User: What surface does the starting nanobody cover on this phage protein from Paenibacillaceae?

Target: MSDFTVIFTDDTELAEHEAVNKGYRNDVFVKIQEDYYNLKVYDIVRLKQDFESEVEAYGYYSVEPNLVLVTEVSTDNVMKIIAQLYEDGYFHHLKPVDKKIFDLV

Starting design: QVQLVETGGGLVQPGGSLRLSCTASGFRFSTNYMTWYRQAPGKQRELVAVIIPSGSKTNYTDSVRGRFTISRDNTKNMVYLQMNSLKPEDTAVYYCNVITGDSWGQGTQVTVSS

Computed backbone of the complex, before any changes:
């Protein structure tokens, strides 16, 4: 029994395969009670690429509070990591998103 | 520090059109959902439109569906709202934001005179 639900808004097998190849997904939402939270999930290869690109363009990379770094962005792995983040109180420090966004995406 | 600058508002007659622009900085634009909200006097700010990071999927609140189009340009860190067939009830200050954002720009006033 868990007090949270994980939602992938682009959860086709094609979309997952593409996400794993790119090392990144931003279609991850976690519902806790009446609140929804968005996560941006990266593997280290993709995060390094984005870091290098941003530093070259702007001189820095700003780490957003909802960025989570994992070994693989597969659905199974992301679900396991979210369960651990929930138990660790991670979501207490995030702002929820407008729940009406879910009716639109 | 998130910064959002909305432009393109103005006074227009019913049935007219306007195109709003939003320049965004202080976060990774290309990986974030972007939104437009509006707030009429004495009312709560309401969601108008949302666009996913890639720009390929959009959605709208019912009162503007078919009349408004949200779009984005990830190379310029800009989001747009094309507003057609404007009605007096569309009169509001319009704001863009990132879906995780908790601060707002000044907004841009849209006034549709009846």
């Amino acid at each position: 029994m868990s007090d949270f639900t994980v939602i992938f808004t682009d959860d086709t097998e094609l979309a997952e395969h593409e996400a794993v190849n790119k090392g990144y997904r931003n279609d991850v939402f976690v519902k806790i009670q009446e609140d929804y939270y968005n996560l941006k999930v990266y593997d280290i290869v993709r995060l390094k690429q984005d870091f290098e690109s941003e530093v070259e363009a702007y001189g820095y990379y700003s780490v957003e509070p909802n960025l989570v770094l994992v070994t693989e962005v597969s659905t199974d792995n992301v679900m396991k990591i979210i369960a651990q983040l929930y138990e660790d109180g991670y979501f207490h420090h995030l702002k929820p998103v407008d729940k009406k966004i879910f009716d639109l995406v | 520090q998130v910064q959002l600058v909305e432009t393109g508002g103005g006074l227009v007659q019913p049935g007219g059109s306007l195109r709003l622009s939003c320049t965004a900085s202080g976060f990774r634009f290309s990986t974030n959902y972007m939104t437009w909200y509006r707030q009429a006097p004495g009312k709560q700010r309401e969601l108008v439109a949302v666009i996913i990071p890639s720009g390929s999927k959009t959605n709208y609140t019912d009162s503007v569906r078919g009349r408004f189009t949200i779009s984005r340009d990830n190379t310029k860190n800009m989001v747009y709202l094309q507003m057609n067939s404007l009605k007096p009830e569309d009169t509001a200050v319009y704001y863009c934001n990132v879906i995780t954002g908790d601060s707002w720009g000044q907004g841009t006033q849209v006034t549709v005179s009846s």

Expert: It covers target strand residues F29, N38 and K40, the neighbouring loop with Y24 and N26, acidic helix residues D50 and E54, and a largely hydrophobic C-terminal stretch including V97, I101 and L104. Numbering is sequential along each chain, with no antibody scheme. All structures and outcomes here are computed, not measured.

User: The first trial is Y33->W in CDR1. Is it an improvement over the starting design?

Expert: Yes, a predicted improvement, and it is carried forward. Tyrosine hydrogen-bonds to target T9 and lies against F29 and V105. Tryptophan packs against all three and hydrogen-bonds to the target's N26 backbone. Its larger ring, with an NH donor, seems to suit this partly polar site.

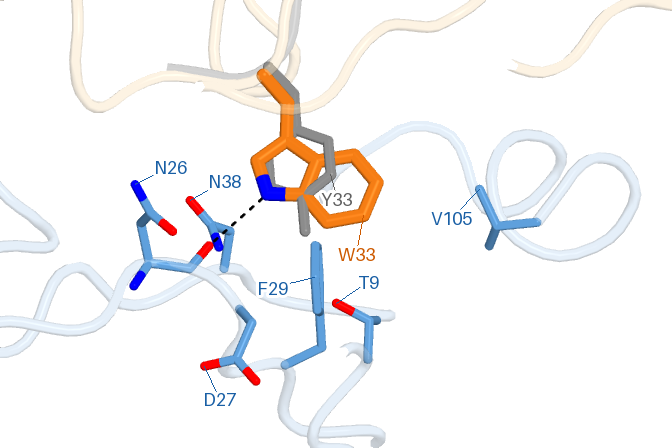
Y33->W near target T9, N26 and F29, with the old side chain gray, the new one orange and target residues blue. Each close-up shows one of several predicted models, with close polar atoms joined by dashes; the description keeps to bonds found in a majority of the models.

User: Imagine adding only F27->K in CDR1. How would affinity compare?

Expert: Predicted affinity is lower. Phenylalanine only grazes target E64, whereas lysine reaches Y58 and hydrogen-bonds to Y60. However, binder T31 loses its bond to target K40, and binder I99 leaves target V97, which may outweigh the new contacts.

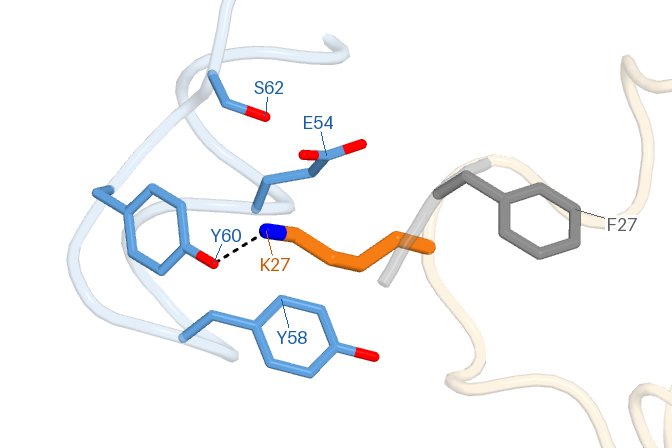
F27->K near target Y58 and Y60, with the old binder laid onto the new pose.

User: Is F27->H/T31->W/N32->D/V50->I, in CDR1 and CDR2, a gain or a loss?

Expert: A predicted loss. Binder H27 makes little contact, and I50 extends its packing from target L104 to I101 and V105. W31 reaches target Y42 but gives up threonine's bond to K40. D32 forms a salt bridge with that lysine, yet sits near target E64, formerly its hydrogen-bond partner. Repulsion may contribute, but no mutation is isolated.

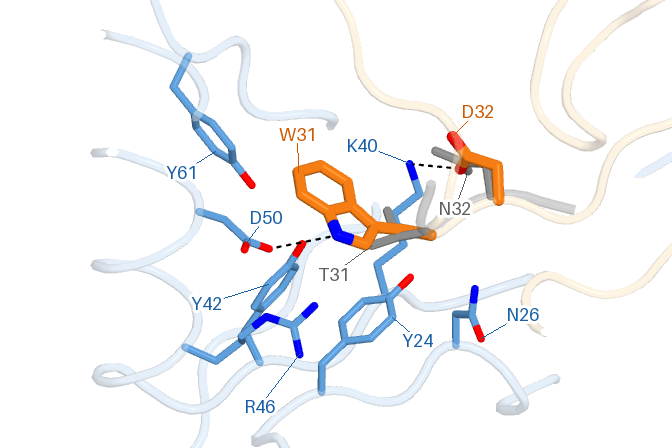
T31->W and N32->D near target Y24, K40 and Y42.

User: Rate P53->Q in CDR2 as positive, negative or null for affinity.

Expert: Negative, in the predictions. Glutamine keeps proline's contact with target N26 and adds a hydrogen bond, but binder W33 loses its bond to that residue's backbone. That seems a poor exchange.

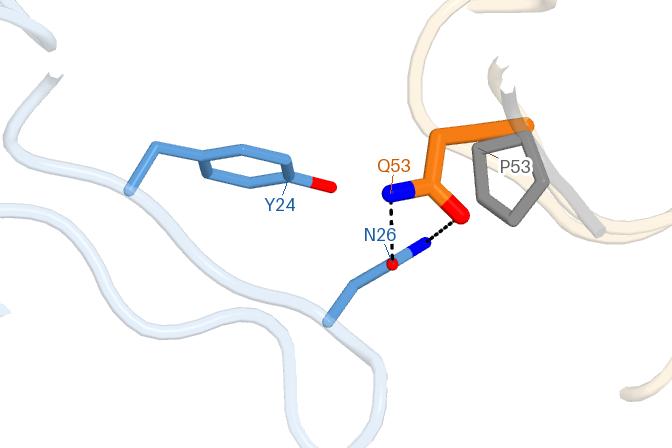
P53->Q beside target Y24 and N26.

User: Does F27->K/N32->S/P53->Y/N59->S, across CDR1 and CDR2, help or harm binding?

Expert: It is predicted to help, and all four mutations join the best design so far. Tyrosine spreads across target Y24, R25, N26 and D27, where proline meets only N26. Binder S32 bonds to target K40 instead of E64, K27 again reaches Y58 and Y60, and S59 stays against L104 without asparagine's backbone bond. Tyrosine's broad coverage is a plausible cause, though the credit cannot be divided.

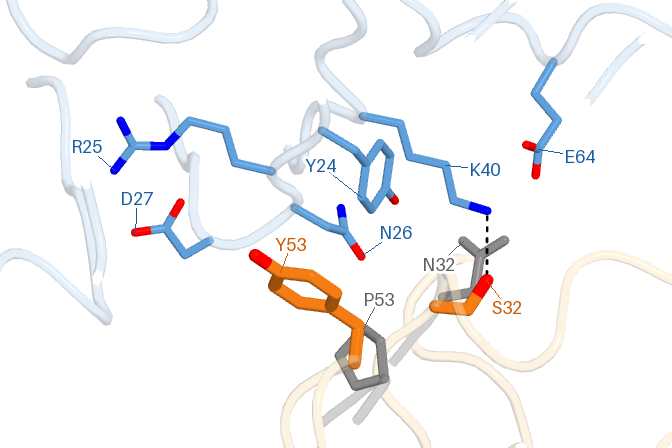
P53->Y and N32->S near target Y24, R25, N26, D27 and K40.

User: Does T31->S/Y53->R/K57->L/I99->L, spanning all three CDRs, improve on the best design so far?

Expert: No, it is a large predicted step backward, with a different pose. Binder S31 moves from target Y24 and K40 to D10 and T12, and R53 abandons the Y24 loop for a salt bridge with D11. L57 trades lysine's salt bridge with target D10 for L104 and V105, while L99 loses N38 and V97. With so much shifting, no single cause stands out.

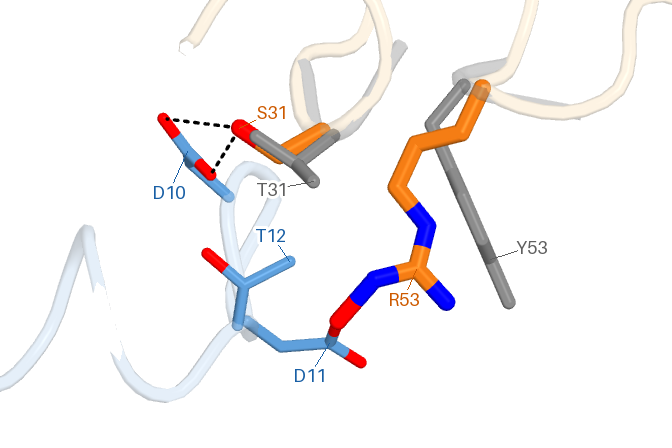
T31->S and Y53->R near target D10, D11 and T12, with the old binder laid onto the new pose.

User: How would affinity compare with G26->I/I52->N/S59->L/I99->P, also across the three CDRs?

Expert: It is predicted to be much lower. Binder N52 gains a bond to target D10, and L59 adds contact with V105. But I26 loses glycine's backbone bond to target Y58, and P99, despite a backbone bond to D98, no longer reaches F29 or N38. Either loss could matter.

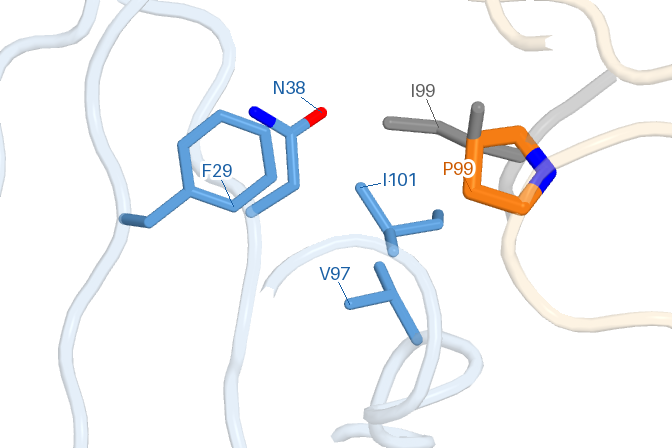
I99->P among target F29, N38, V97 and I101.

User: Is W33->Q in CDR1 a gain or a loss?

Expert: A large predicted loss, with no reliable pose to inspect. Glutamine can donate a hydrogen bond, but presumably cannot replace the broad ring resting on target T9, N26 and F29.

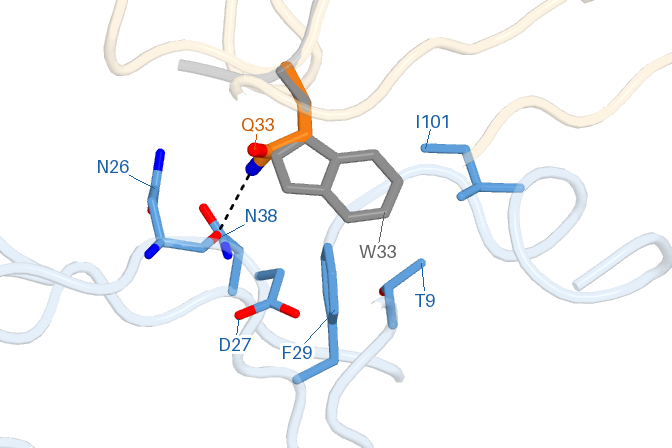
W33->Q near target T9, N26 and F29.

User: How do you rate Y53->Q in CDR2?

Expert: Strongly negative for predicted affinity. Glutamine hydrogen-bonds to target N26 but leaves Y24, R25 and D27, and binder T31 loses its bond to target K40. One polar contact seems a poor substitute for a ring covering the loop.

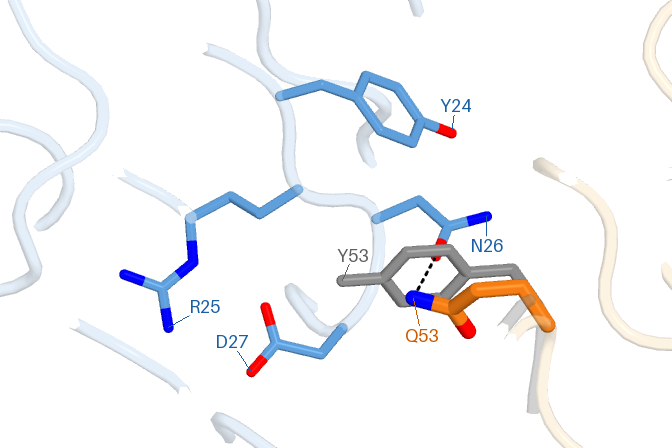
Y53->Q beside target Y24, R25, N26 and D27.

User: Tell me plainly whether I99->V in CDR3 helps or harms.

Expert: It harms predicted binding greatly. Isoleucine touches target F29, N38, V97 and I101, while valine, one carbon shorter, keeps only I101. Binder T31 and S32 also lose their bonds to target K40, suggesting that filling this pocket helps seat CDR1.

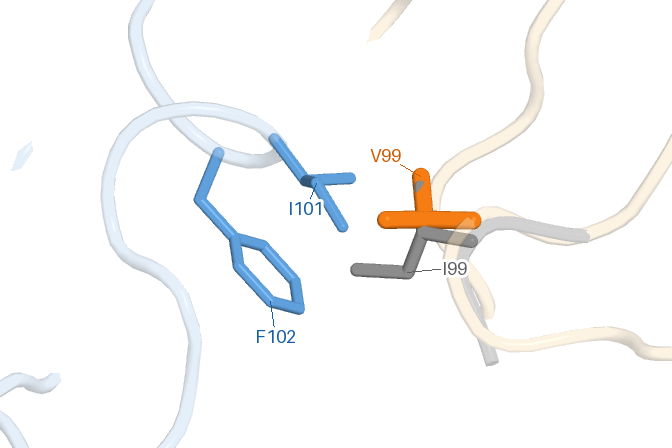
I99->V near target I101 and F102, with the old binder laid onto the new pose.

User: Is Y53->D in CDR2 an improvement?

Expert: No, it is a predicted step backward. Aspartate bonds to target N26 but gives up tyrosine's packing along the loop, and binder W33 loses its bond to the N26 backbone. As with glutamine, the missing ring is the likely cost.

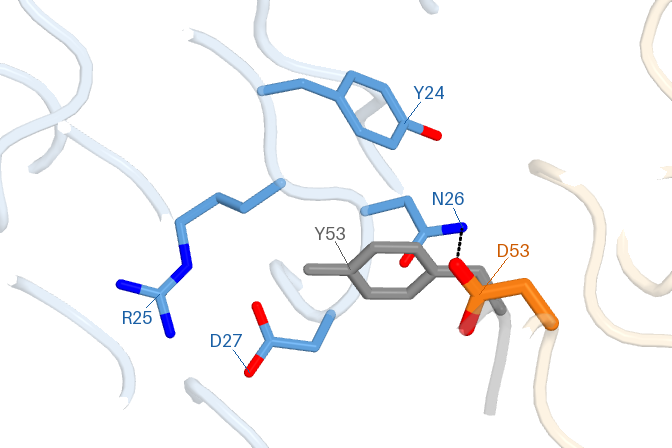
Y53->D beside target Y24, R25, N26 and D27.

User: Imagine only the reversal W33->Y in CDR1. How would affinity compare?

Expert: It is predicted to be much lower, and the pose becomes uncertain. Tyrosine has a defined place in the starting design, so the later mutations may rely on tryptophan's packing and its bond to the target's N26 backbone.

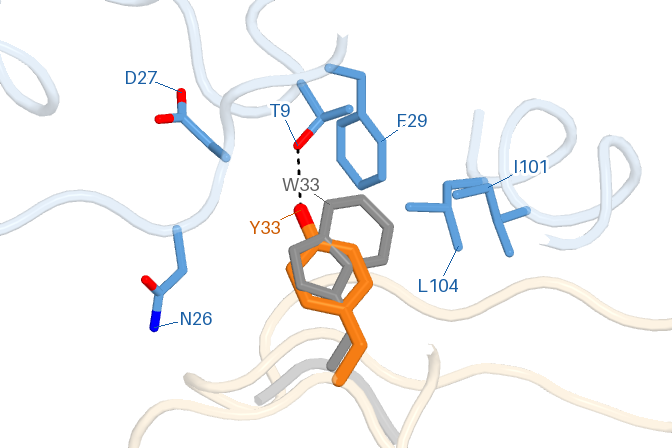
W33->Y near target T9, N26 and F29.

User: Is Y53->L/S59->N/I99->F/D102->S, in CDR2 and CDR3, a gain or a loss?

Expert: A large predicted loss, without a trustworthy pose. It removes the ring on the target's Y24 loop and the salt bridge to K95, restores asparagine beside L104, and puts a bulkier residue in the F29 pocket. Crowding there is possible, but the effects cannot be separated.

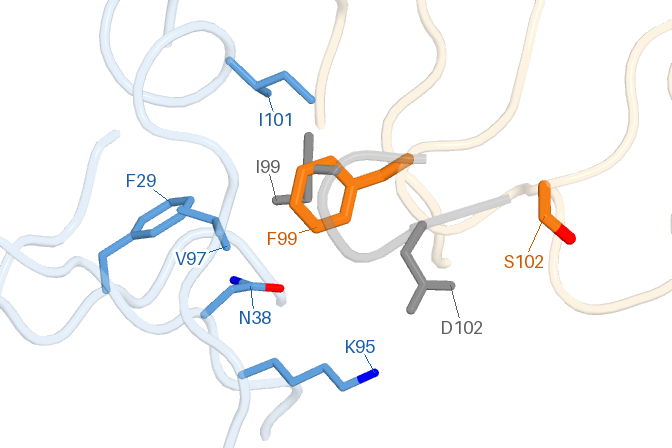
I99->F and D102->S near target F29, K95, V97 and I101.

User: Rate T100->S in CDR3.

Expert: Negative, as modelled. Threonine only brushes target N38, N66 and V97, and serine just V97. Neighbouring binder I99 loses contact with target N38, so threonine's branched side chain may help hold the loop in place.

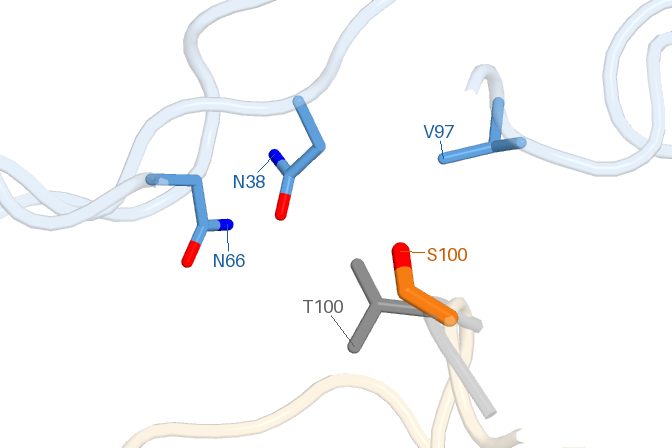
T100->S near target N38, N66 and V97.

User: Does I52->V in CDR2 help or harm?

Expert: It helps in the predictions and is carried forward. Isoleucine skims target T9, D10 and D27, and valine has no steady contact. Over in CDR1, binder G26 switches its backbone bond from target Y58 to Y60, and K27 moves from Y60 to the S62 backbone and E64. The local contacts do not explain the gain.

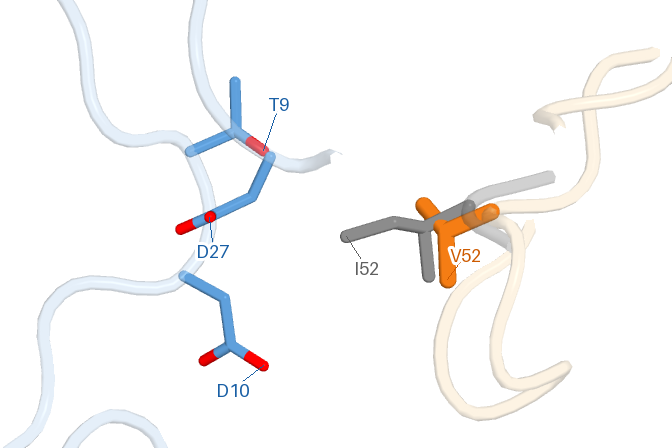
I52->V near target T9, D10 and D27.

User: Does S32->A/Y53->R/S56->R/S59->E, in CDR1 and CDR2, beat the best design so far?

Expert: No, it is predicted to be far worse, and no dependable pose emerges. Alanine cannot keep serine's bond to target K40, arginine replaces the ring on the Y24 loop, and glutamate puts a charge where serine meets hydrophobic L104. Binder S56 has no steady contact to lose. Several of these changes could contribute.

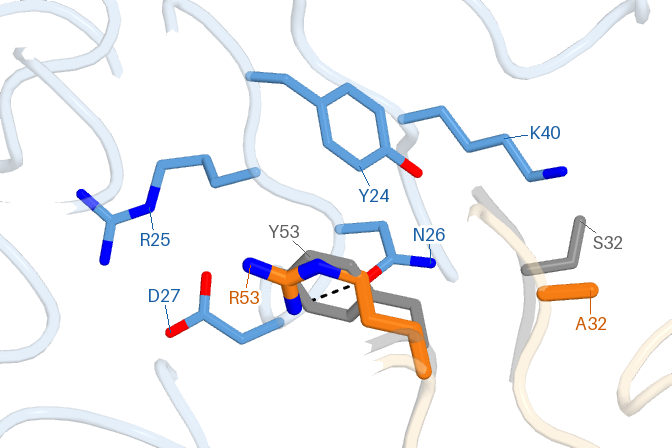
Y53->R and S32->A near target Y24, R25, N26, D27 and K40.

User: How would affinity compare with G26->L alone in CDR1?

Expert: Computed affinity is much lower. Glycine's backbone bonds to target Y60, whereas leucine makes no lasting contact, and binder K27 and R28 rearrange. Isoleucine also loses the backbone bond here, so the loop may need a shape that glycine adopts more easily.

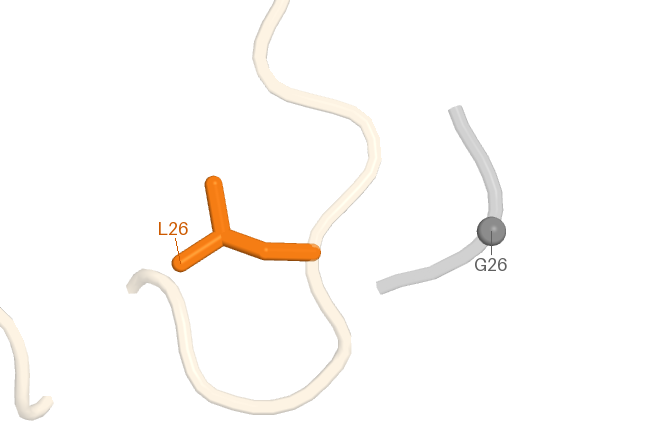
G26->L, with the old binder laid onto the new pose and no target residue close enough to draw.

User: Is D102->G in CDR3 a gain or a loss?

Expert: Seemingly neither: predicted binding is about the same, and aspartate stays. The salt bridge to target K95 disappears and binder I99 leaves target V97, while binder T100 gains a bond to target N66. The bridge may be worth little, or the new bond may compensate.

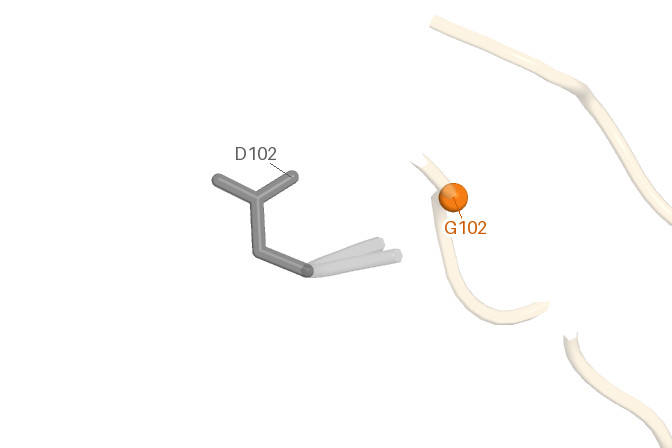
D102->G, with the old binder laid onto the new pose and no target residue near enough to show.

User: How do you rate T31->V in CDR1?

Expert: Strongly negative for predicted affinity. Valine has nearly threonine's shape and keeps both the packing and the backbone bond with target Y24, but lacks the hydroxyl that bonds to K40. That points to the hydroxyl as the important feature.

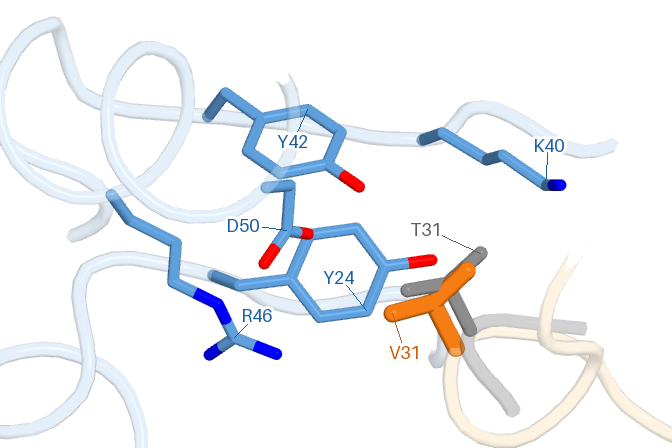
T31->V near target Y24, K40 and Y42.

User: Which design comes out best overall?

Expert: The one carrying F27->K/N32->S/Y33->W/I52->V/P53->Y/N59->S. It is predicted to bind far better than the start, with a confidently modelled interface.

Final design: QVQLVETGGGLVQPGGSLRLSCTASGKRFSTSWMTWYRQAPGKQRELVAVIVYSGSKTSYTDSVRGRFTISRDNTKNMVYLQMNSLKPEDTAVYYCNVITGDSWGQGTQVTVSS

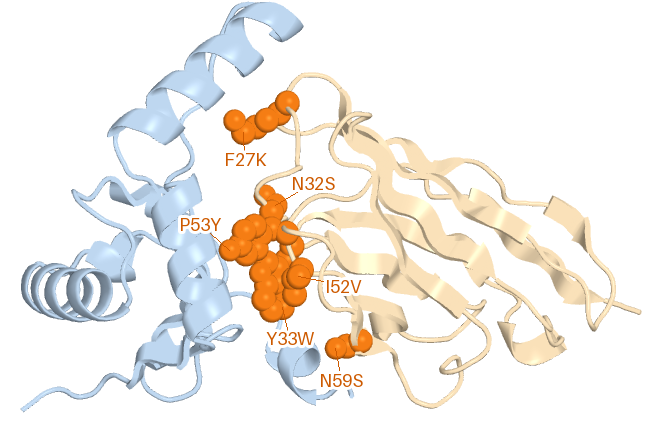
The whole final complex, with the target pale blue, the binder pale orange and side chains that differ from the start as orange spheres.

User: What does this target want from a binder?

Expert: The predictions favor tryptophan at binder position 33, against target T9 and F29 and bonded to the N26 backbone, and tyrosine at 53, covering the loop from Y24 to D27. They favor isoleucine at 99 to fill the pocket of target F29, N38, V97 and I101, and threonine at 31 to offer a hydroxyl to K40. Glycine at 26, valine at 52 and threonine at 100 are also preferred, perhaps for their effects on loop shape.

Binder S32 adds a second bond to target K40, R28 pairs with E54, and L47 and V50 cover I101 and L104, though none is tested alone. The salt bridge from binder D102 appears dispensable.

The predictions argue against replacing the rings at 33 and 53 with smaller polar groups, shortening 99, removing the hydroxyl at 31 or adding bulk at 26. Here a new hydrogen bond or salt bridge seldom appears to repay lost packing.